Student: A phenylalanine on one helix of our target, a Streptomyces restriction endonuclease, meets three side chains of the starting nanobody.

The target sequence: MNQRKEWEKYQDKVAEILSEFGFATEVEEVIEGARGRHEVDVTARIRYAGIDQLWIVECKKWKRPVPKERVLAFASIIDDVGADRGLIFAEGGFQAGAVRASRNSSITLTNLTDFVSNSENELSTIKVSGLVRRIAELENKFHAIWDLNLTERNRVHSRYVGPESFGLKEPIAVGACLSTLKDSLEAASFNRWPVPYRPLDQAEDYSNGLIDVKNWDGLLFVAEKTLETCDRIYDHMVGHGDSDIRWQDLQPPELTDLLAAIRNMRSH

The starting nanobody: QVQLQESGGGLVQAGGSLRLSCAASGSIFIPKVMGWYRQAPGKQREFVAISLTSINVEAGSVKGRFTISRDNAKNTVYLQMNSLEPEDTAVYYCNVRVGLAEYWGQGTQVTVSA

Predicted complex (target, then binder):
């Protein structure tokens, strides 16, 4: 593959990472600055807290360390186009003078491997924040069922398929599951593993309920599928869902089978 | 963007075998979840198998006959389908979760003749 195709792939990879964080990216964009026009390897734009931000990126697929002069020149471009941050990616690293020149500046010096590694951790943090917010929303929705007046409670109760006339077993099971999941997401954020998961179908049986989840990939998948299931349970209970669906059919089979597989991996 | 290239479908006699492949390209992240779903005509899409980084899971209806595996160096997921039955006839879809996004393949037809 010729050198231009390798350089285009490198720029595309950088743009891909930034777009995963919600940036609108362009490759080889020409930007008008106050002092001239600049062709930037990658631009990334995002609206954040109601404010538009511009990041500009320089990609150096060089074997040699990037010198101080390149960092200073890039700083001038940032200032000229009014960018909020700049990134320089270099596979050959940076000279000590370049590192010092970036200190206390809006320029981040990195390489593709380090950026990918750090970006994966931040993507997990973004997912956790979204999951915690969805948990809180669901907790509020299910808690509100207990605040219903008599007529509305009788309607919700008549759609409850469990054996107990006053026991809204699904709201209780959901509440226990969500509480455990919230605590486990927090514990995992402090790198405390394994973390417990309380299955929806076993929330009523404390003696055998908990499943140990050992890593982020399992926890995030289980959390997402659990919240989808809780949404379906809520919709079924309040009459928004298909009336033919039994509550035990609301859990997707990939969640059921994954939990069984995780349970079988237990070591005592 | 992420592109999914599915292959390995086709027509096979009952009792035969096929191996499906799905290669994910255009992503710098290792896919966290790769899997297979299928949809027979007139039916809802159903779960077949998923591979997480530490665990593989096959649906109960295909467990023992189908095996999912992955090659992280190639970002490719495989579905080995043995002892195929006419009921396995469906379009098989690759599903990949990378970063914050979920991607679906175009689908590959598997037809199992009696």
């Amino acid at each position: 593959m010729n050198q231009r195709k390798e350089w285009e792939k490198y720029q595309d990879k950088v743009a891909e990472i930034l777009s995963e964080f919600g940036f609108a990216t362009e490759v080889e964009e020409v930007i008008e600055g106050a002092r001239g026009r600049h062709e930037v390897d990658v631009t990334a734009r995002i609206r954040y807290a109601g404010i538009d931000q511009l990041w500009i990126v320089e990609c150096k697929k060089w074997k040699r360390p990037v010198p101080k002069e390149r960092v200073l020149a890039f700083a001038s471009i940032i200032d000229d186009v009014g960018a909020d941050r700049g990134l320089i990616f270099a596979e050959g690293g940076f000279q000590a003078g370049a590192v010092r020149a970036s200190r206390n500046s809006s320029i981040t010096l990195t390489n593709l491997t380090d950026f990918v590694s750090n970006s994966e951790n931040e993507l997990s943090t973004i997912k956790v924040s979204g999951l915690v917010r969805r948990i809180a929303e669901l907790e509020n929705k299910f808690h509100a069922i207990w605040d219903l007046n008599l007529t509305e409670r009788n309607r919700v109760h008549s759609r409850y398929v469990g054996p107990e006339s006053f026991g809204l077993k699904e709201p209780i099971a959901v509440g226990a599951c969500l509480s455990t999941l919230k605590d486990s997401l927090e514990a995992a954020s402090f790198n405390r593993w394994p973390v417990p998961y309380r299955p929806l179908d076993q929330a009523e049986d404390y003696s055998n309920g908990l499943i140990d989840v050992k890593n982020w990939d399992g926890l995030l998948f289980v959390a997402e599928k659990t919240l989808e299931t809780c949404d379906r349970i809520y919709d079924h209970m309040v009459g928004h869902g298909d009336s033919d669906i039994r509550w035990q059919d609301l859990q997707p089979p990939e969640l059921t089978d994954l939990l069984a597989a995780i349970r079988n991996m237990r070591s005592h | 963007q992420v592109q999914l290239q599915e292959s390995g479908g086709g027509l096979v006699q009952a009792g035969g075998s096929l191996r499906l492949s799905c290669a994910a390209s255009g992503s710098i992240f290792i896919p966290k979840v790769m899997g297979w779903y299928r949809q027979a005509p007139g039916k809802q899409r159903e779960f077949v198998a998923i591979s997480l980084t530490s665990i593989n899971v096959e649906a109960g209806s295909v467990k023992g006959r189908f095996t999912i595996s992955r090659d992280n160096a190639k970002n490719t997921v495989y579905l080995q389908m043995n002892s195929l039955e006419p009921e396995d006839t469906a379009v098989y879809y690759c599903n990949v979760r990378v970063g914050l996004a979920e991607y679906w393949g175009q689908g590959t037809q598997v037809t199992v003749s009696a």

How do we judge mutations?

Tutor: Structures and binding changes alike are computed, from a model's assessment of each interface, and none is measured. That ring is the target's Phe221, touched by the binder's Val33, Ile50 and Arg97, numbering sequentially along each chain. Each mutant is built from and compared with the incumbent, the best design so far.

Student: Take S54T/L100T. Ser54 hydrogen-bonds to the target's Asn215; Leu100 lies against its Leu123, Ile126 and Lys127.

Tutor: Predicted affinity falls sharply, and no reliable pose emerges. Small, polar threonine may cover that greasy patch poorly, though either mutation could be responsible.

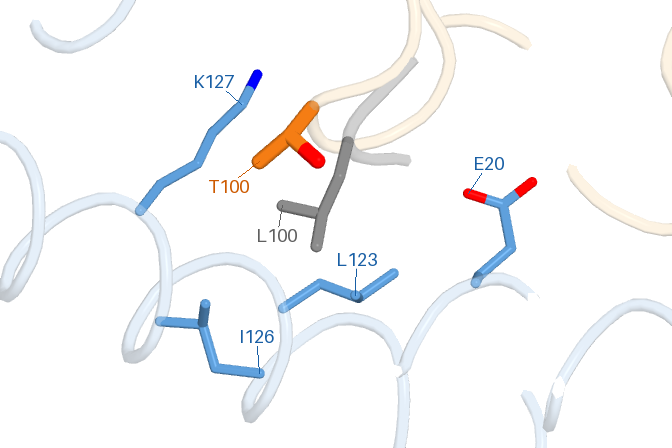
L100T near the target's Glu20, Leu123, Ile126 and Lys127, with old side chains gray, new ones orange and target residues blue. In every panel, a dashed line is a polar contact in that particular model; the discussion ignores those that don't recur across predictions.

Student: And S27D/F29L/I55L? Ser27 has no steady partner, Phe29 touches target residues including Ile17 and Leu123, and Ile55 meets the target's Leu258, Ala261, Ile262 and Met265.

Tutor: There is a large fall in predicted affinity. The model cannot place this binder confidently, so the cause stays open.

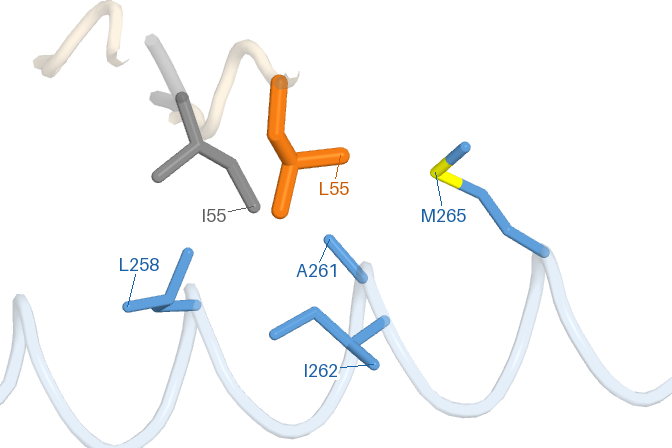
I55L beside the target's Leu258, Ala261, Ile262 and Met265.

Student: What about I50F/T53L? Ile50 rests on the target's Phe221, and Thr53 hydrogen-bonds to its Asp217.

Tutor: Predicted affinity falls steeply, with no dependable pose. Leucine lacks threonine's hydroxyl, which may matter beside an aspartate.

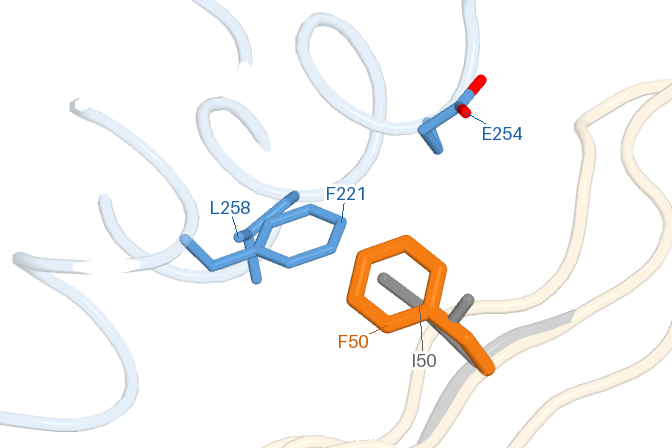
I50F near the target's Phe221, Glu254 and Leu258.

Student: In I28W/L52V, Ile28 contacts the target's Lys13, Ile17 and Val116, while Leu52 grazes its Asp217, Gly218 and Leu258.

Tutor: Predicted affinity falls, and the pose is uncertain. Tryptophan might be too bulky there.

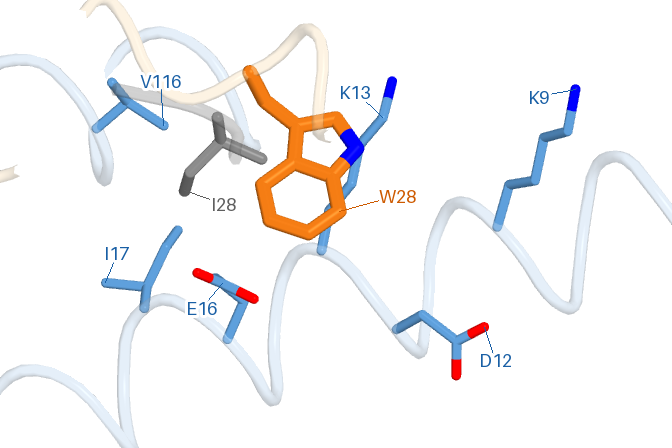
I28W near the target's Lys13, Glu16, Ile17 and Val116.

Student: G99F changes a CDR3 glycine that only brushes the target's Glu20, Leu123 and Lys127.

Tutor: Predicted affinity rises greatly, making this the incumbent. The ring settles against the target's Glu120 and Leu123, probably burying surface that glycine leaves uncovered.

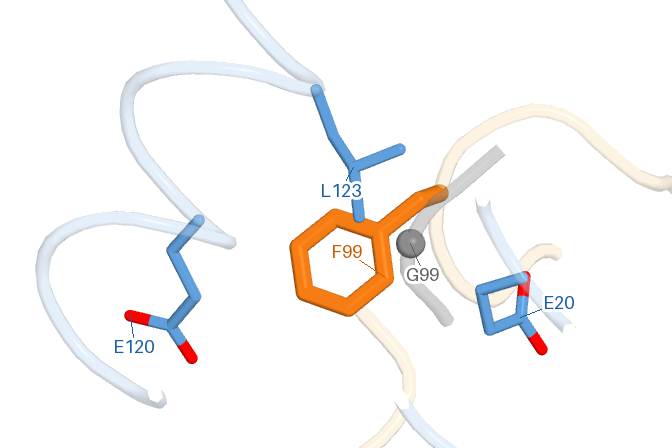
G99F with the target's Glu20, Glu120 and Leu123.

Student: How does S27T fare, given that Ser27 holds nothing steadily?

Tutor: Predicted affinity falls a long way. Thr27 finds no steady partner either. The binder's Lys32 loses its salt bridge to the target's Asp217, but local contacts don't explain the result.

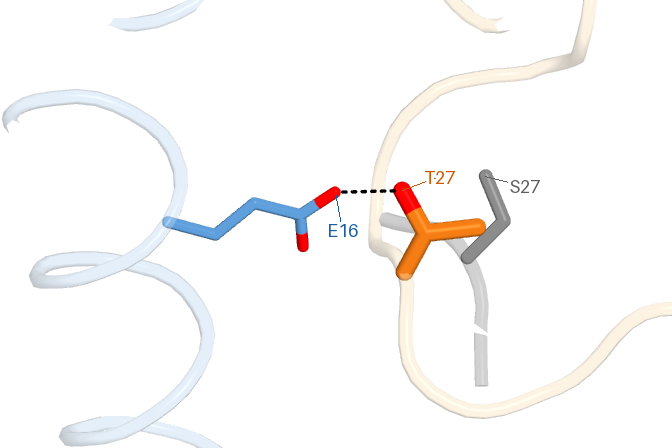
S27T near the target's Glu16.

Student: Consider E58Y/R97Q. Glu58 skims the target's Asp257, and Arg97 sits near the like charges of its Lys127 and Lys225.

Tutor: Down goes predicted affinity. Tyr58 still only skims, Gln97 has no lasting contact, and the binder's Lys32 again loses its bridge. Removing apparent repulsion is seemingly not enough.

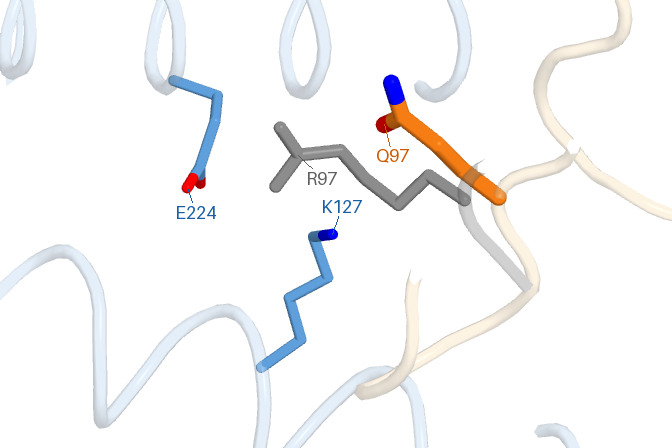
R97Q with the target's Lys127 and Glu224.

Student: Then V33L/I55L/F99V? Val33 touches the target's Phe221, Ile55 its patch from Leu258 to Met265, and Phe99 its Glu120 and Leu123.

Tutor: Predicted affinity falls. Leu33 keeps its partner and Val99 meets the target's Phe21 and Leu123, but Leu55 retains only Met265. Isoleucine's branching may fit that patch better, though nothing isolates it.

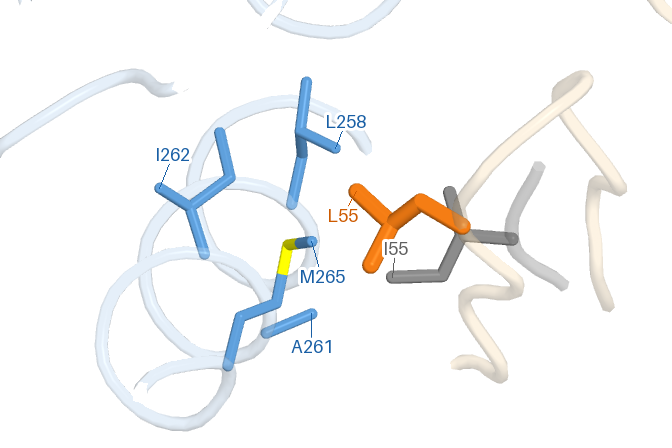
I55L with the target's Leu258, Ala261, Ile262 and Met265.

Student: In F29I/S54G/L100F, Phe29 currently touches the target's Ile17 and Glu120, Ser54 bonds to its Asn215, and Leu100 leans on its Lys127.

Tutor: A large rise in predicted affinity carries all three into the incumbent. Phe100 nestles among the target's Gly22, Phe23, Ile46, Tyr48, Leu123, Ile126 and Lys127, hydrogen-bonding backbone to backbone with its Phe21. Ile29 meets the target's Glu20, Phe21 and Val116, Gly54 gives up the hydrogen bond, and the binder's Lys32 pairs with the target's Glu120. Filling that largely hydrophobic pocket plausibly helps, but the mutations share the credit.

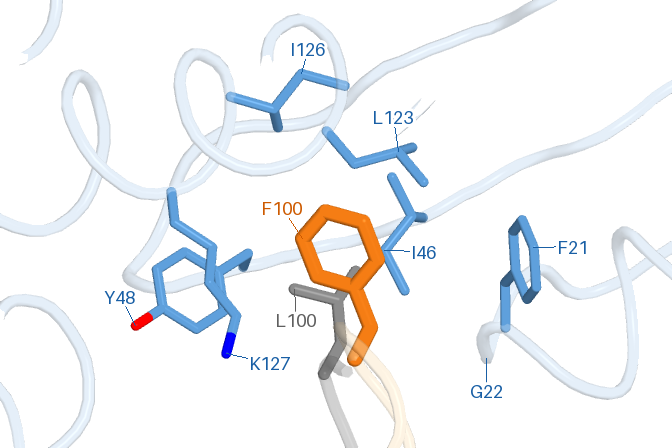
L100F among the target's Phe21, Ile46, Tyr48, Leu123, Ile126 and Lys127.

Student: F99Y adds a hydroxyl to the ring lying on the target's Phe21, Glu120 and Leu123.

Tutor: Predicted affinity falls heavily. The pose shifts, and Tyr99 gains the target's Val116 but leaves its Phe21. The hydroxyl may be hard to accommodate on this oily surface.

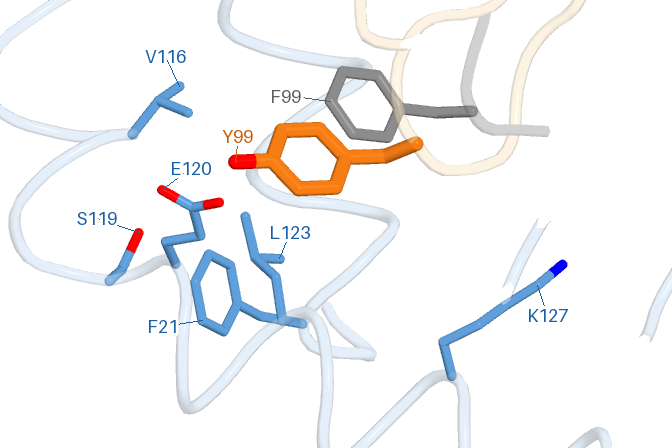
F99Y with the target's Phe21, Val116, Glu120 and Leu123.

Student: What of I28E/Y103N? Ile28 touches the target's Ile17, and Tyr103 hydrogen-bonds to the backbone of its Glu20.

Tutor: The fall in predicted affinity is large. In a shifted pose, Glu28 pairs with the target's Lys61 but approaches its Glu91, and Asn103 holds nothing. A new salt bridge apparently cannot repay the lost contacts.

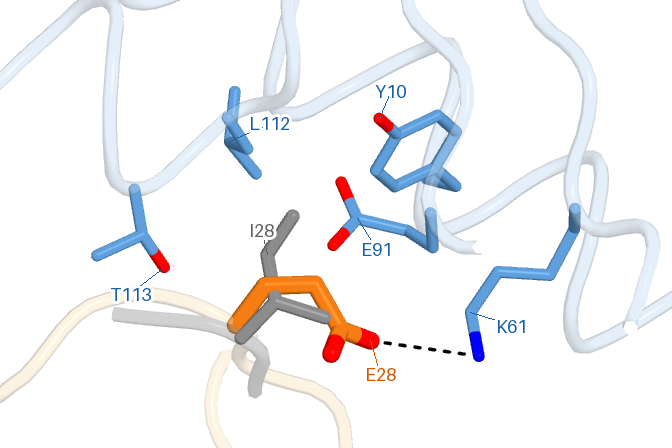
I28E near the target's Tyr10, Lys61, Glu91 and Leu112.

Student: With I29F/F100I, Ile29 starts against the target's Glu20, Phe21 and Val116, and Phe100 in its pocket.

Tutor: Predicted affinity falls markedly. Phe29 returns to the target's Ile17, Glu120 and Leu123, while Ile100 keeps only Ile126 of the pocket and bonds through its backbone to Glu20. Being hydrophobic may not suffice without the ring's reach.

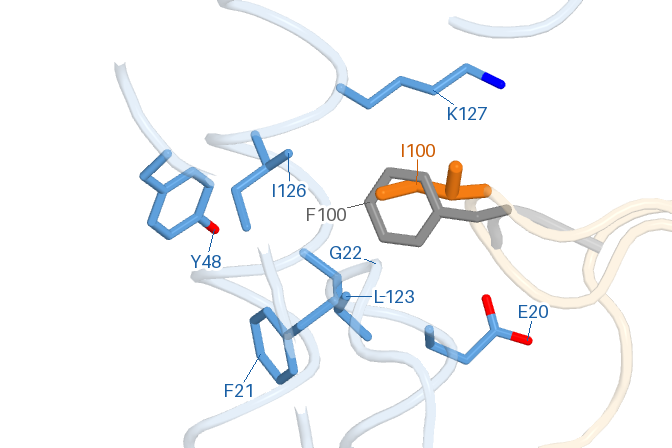
F100I with the target's Glu20, Phe21, Tyr48 and Ile126.

Student: And K32R/I55Y/F100T? Lys32 bridges to the target's Glu120, Ile55 covers the patch around its Ile262, and Phe100 fills the pocket.

Tutor: Predicted affinity falls far. Arg32 bridges to the target's Asp217 instead, Tyr55 bonds to the backbone of its Lys214, and Thr100 bonds to its Glu20. The vacated pocket probably outweighs these polar gains.

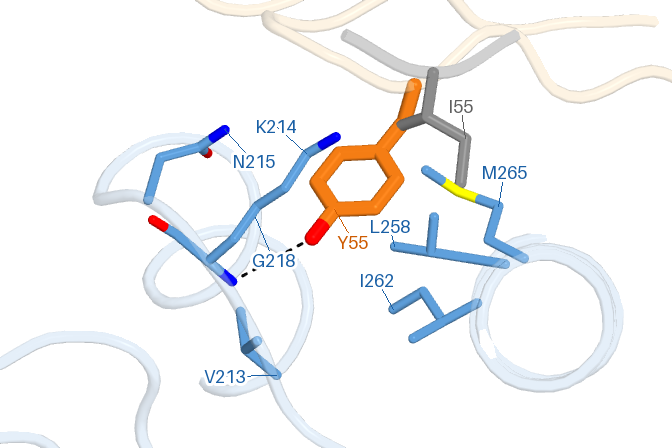
I55Y with the target's Lys214, Leu258, Ile262 and Met265.

Student: G26F/S27T alters two CDR1 residues that just graze the target's Glu20.

Tutor: Predicted affinity rises, giving a new incumbent. Phe26 lies against that glutamate; Thr27 hydrogen-bonds to it through backbone and side chain and touches the target's Glu16. Since S27T alone is unfavorable earlier, its value likely depends on the surrounding residues.

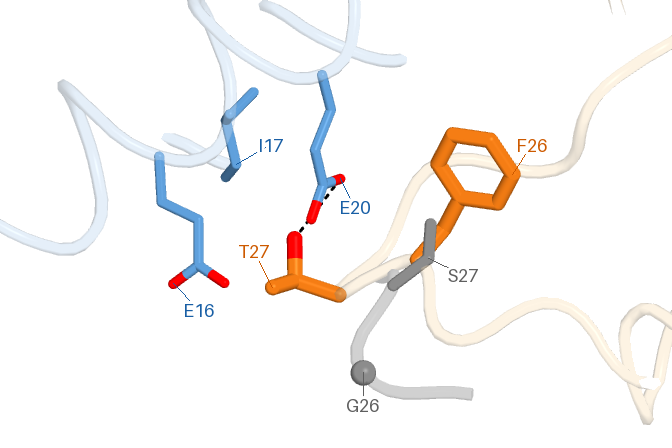
G26F/S27T with the target's Glu16, Ile17 and Glu20.

Student: In T53Y/V98L/A101T, Thr53 bonds to the target's Asp217, Val98 touches its Phe21, and Ala101 makes only glancing contact nearby.

Tutor: Predicted affinity falls substantially. The pose moves, and Tyr53 loses the hydrogen bonds. Leu98 and Thr101 engage the target's Glu20 while the binder's Val2 and Phe26 leave it, suggesting that the larger residues displace established contacts.

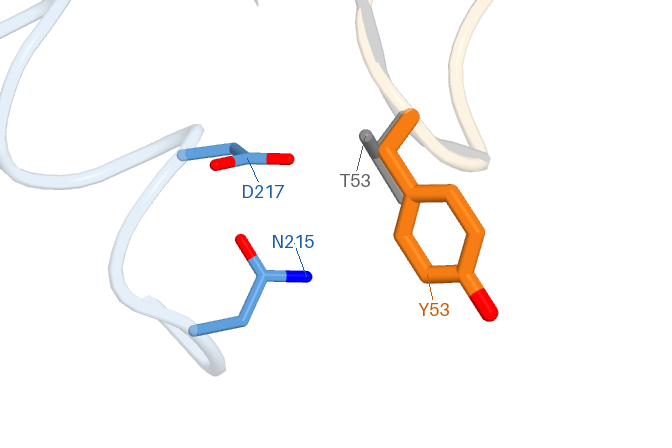
T53Y beside the target's Asn215 and Asp217.

Student: What does F26L do, with Phe26 resting on the target's Glu20?

Tutor: Predicted affinity falls. Leu26 touches the same glutamate, so contacts alone don't explain it; a flat ring may cover it better.

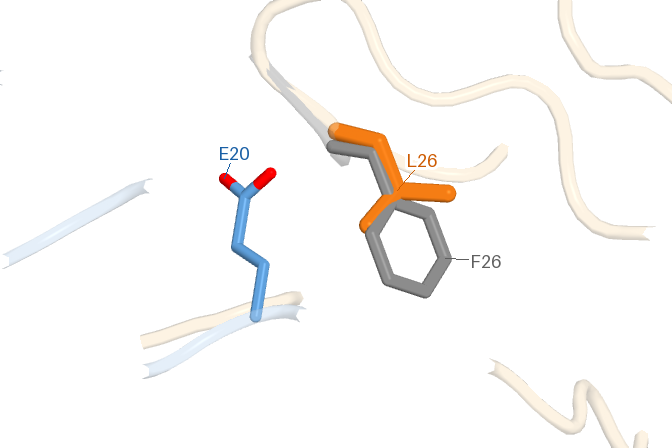
F26L beside the target's Glu20.

Student: Consider I28V/I50F/F99L. Ile28 touches the target's Ile17, Leu112 and Val116, Ile50 its Phe221, and Phe99 its Phe21, Glu120, Leu123 and Ser124.

Tutor: The model gives a fall in predicted affinity. Val28 loses the target's Leu112, and Leu99 its Glu120 and Ser124. Phe50 adds the target's Glu254 and Leu258, but the binder's Leu52 leaves Phe221. Fit may matter more than added bulk.

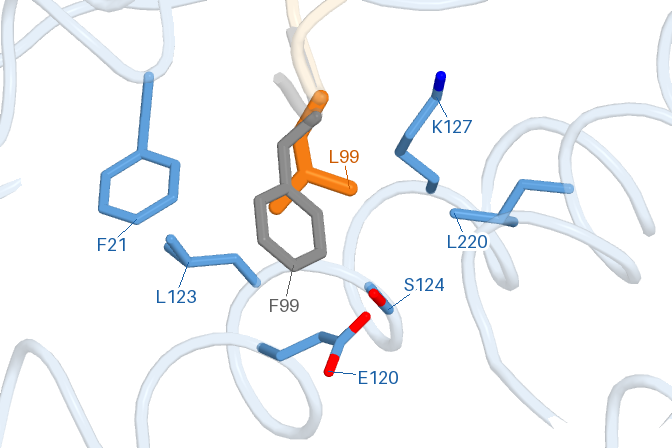
F99L with the target's Phe21, Glu120, Leu123, Ser124 and Lys127.

Student: Which design is best overall?

Tutor: The one carrying G26F/S27T/F29I/S54G/G99F/L100F, with a confidently modelled interface and predicted affinity far above the start.

Its sequence: QVQLQESGGGLVQAGGSLRLSCAASFTIIIPKVMGWYRQAPGKQREFVAISLTGINVEAGSVKGRFTISRDNAKNTVYLQMNSLEPEDTAVYYCNVRVFFAEYWGQGTQVTVSA

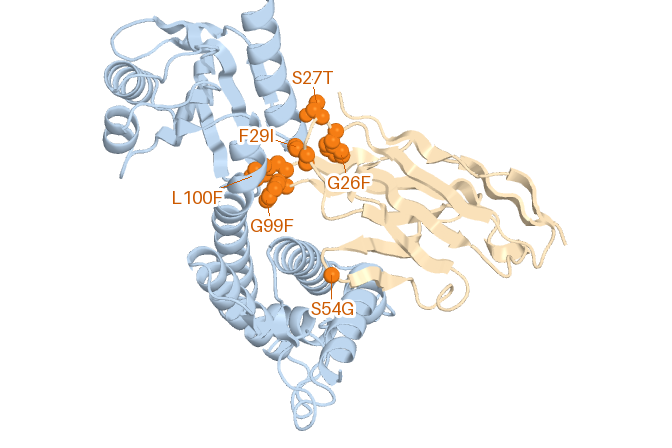
The final complex, target pale blue and binder pale orange, with side chains that differ from the start as orange spheres.

Student: What does this target want from a binder?

Tutor: The predictions favor phenylalanines at binder positions 99 and 100, one over the target's Leu123, the other in the pocket by its Ile46 and Tyr48. Around the target's Glu20 and Phe21, they favor a ring at 26 together with hydrogen-bonding Thr27 and hydrophobic Ile28 and Ile29. Elsewhere, the binder keeps Val33 and Ile50 on the target's Phe221, Thr53 bonded to its Asp217, Ile55 against its Ile262, and framework Tyr37 and Phe47 at its Glu254.

They disfavor tyrosine at 99, leucine at 26, and Thr27 in the earlier loop. More tentatively, since these mutations come in groups, they argue against smaller residues at 99 or 100, charge or bulk at 28, and large replacements at 50 or 53.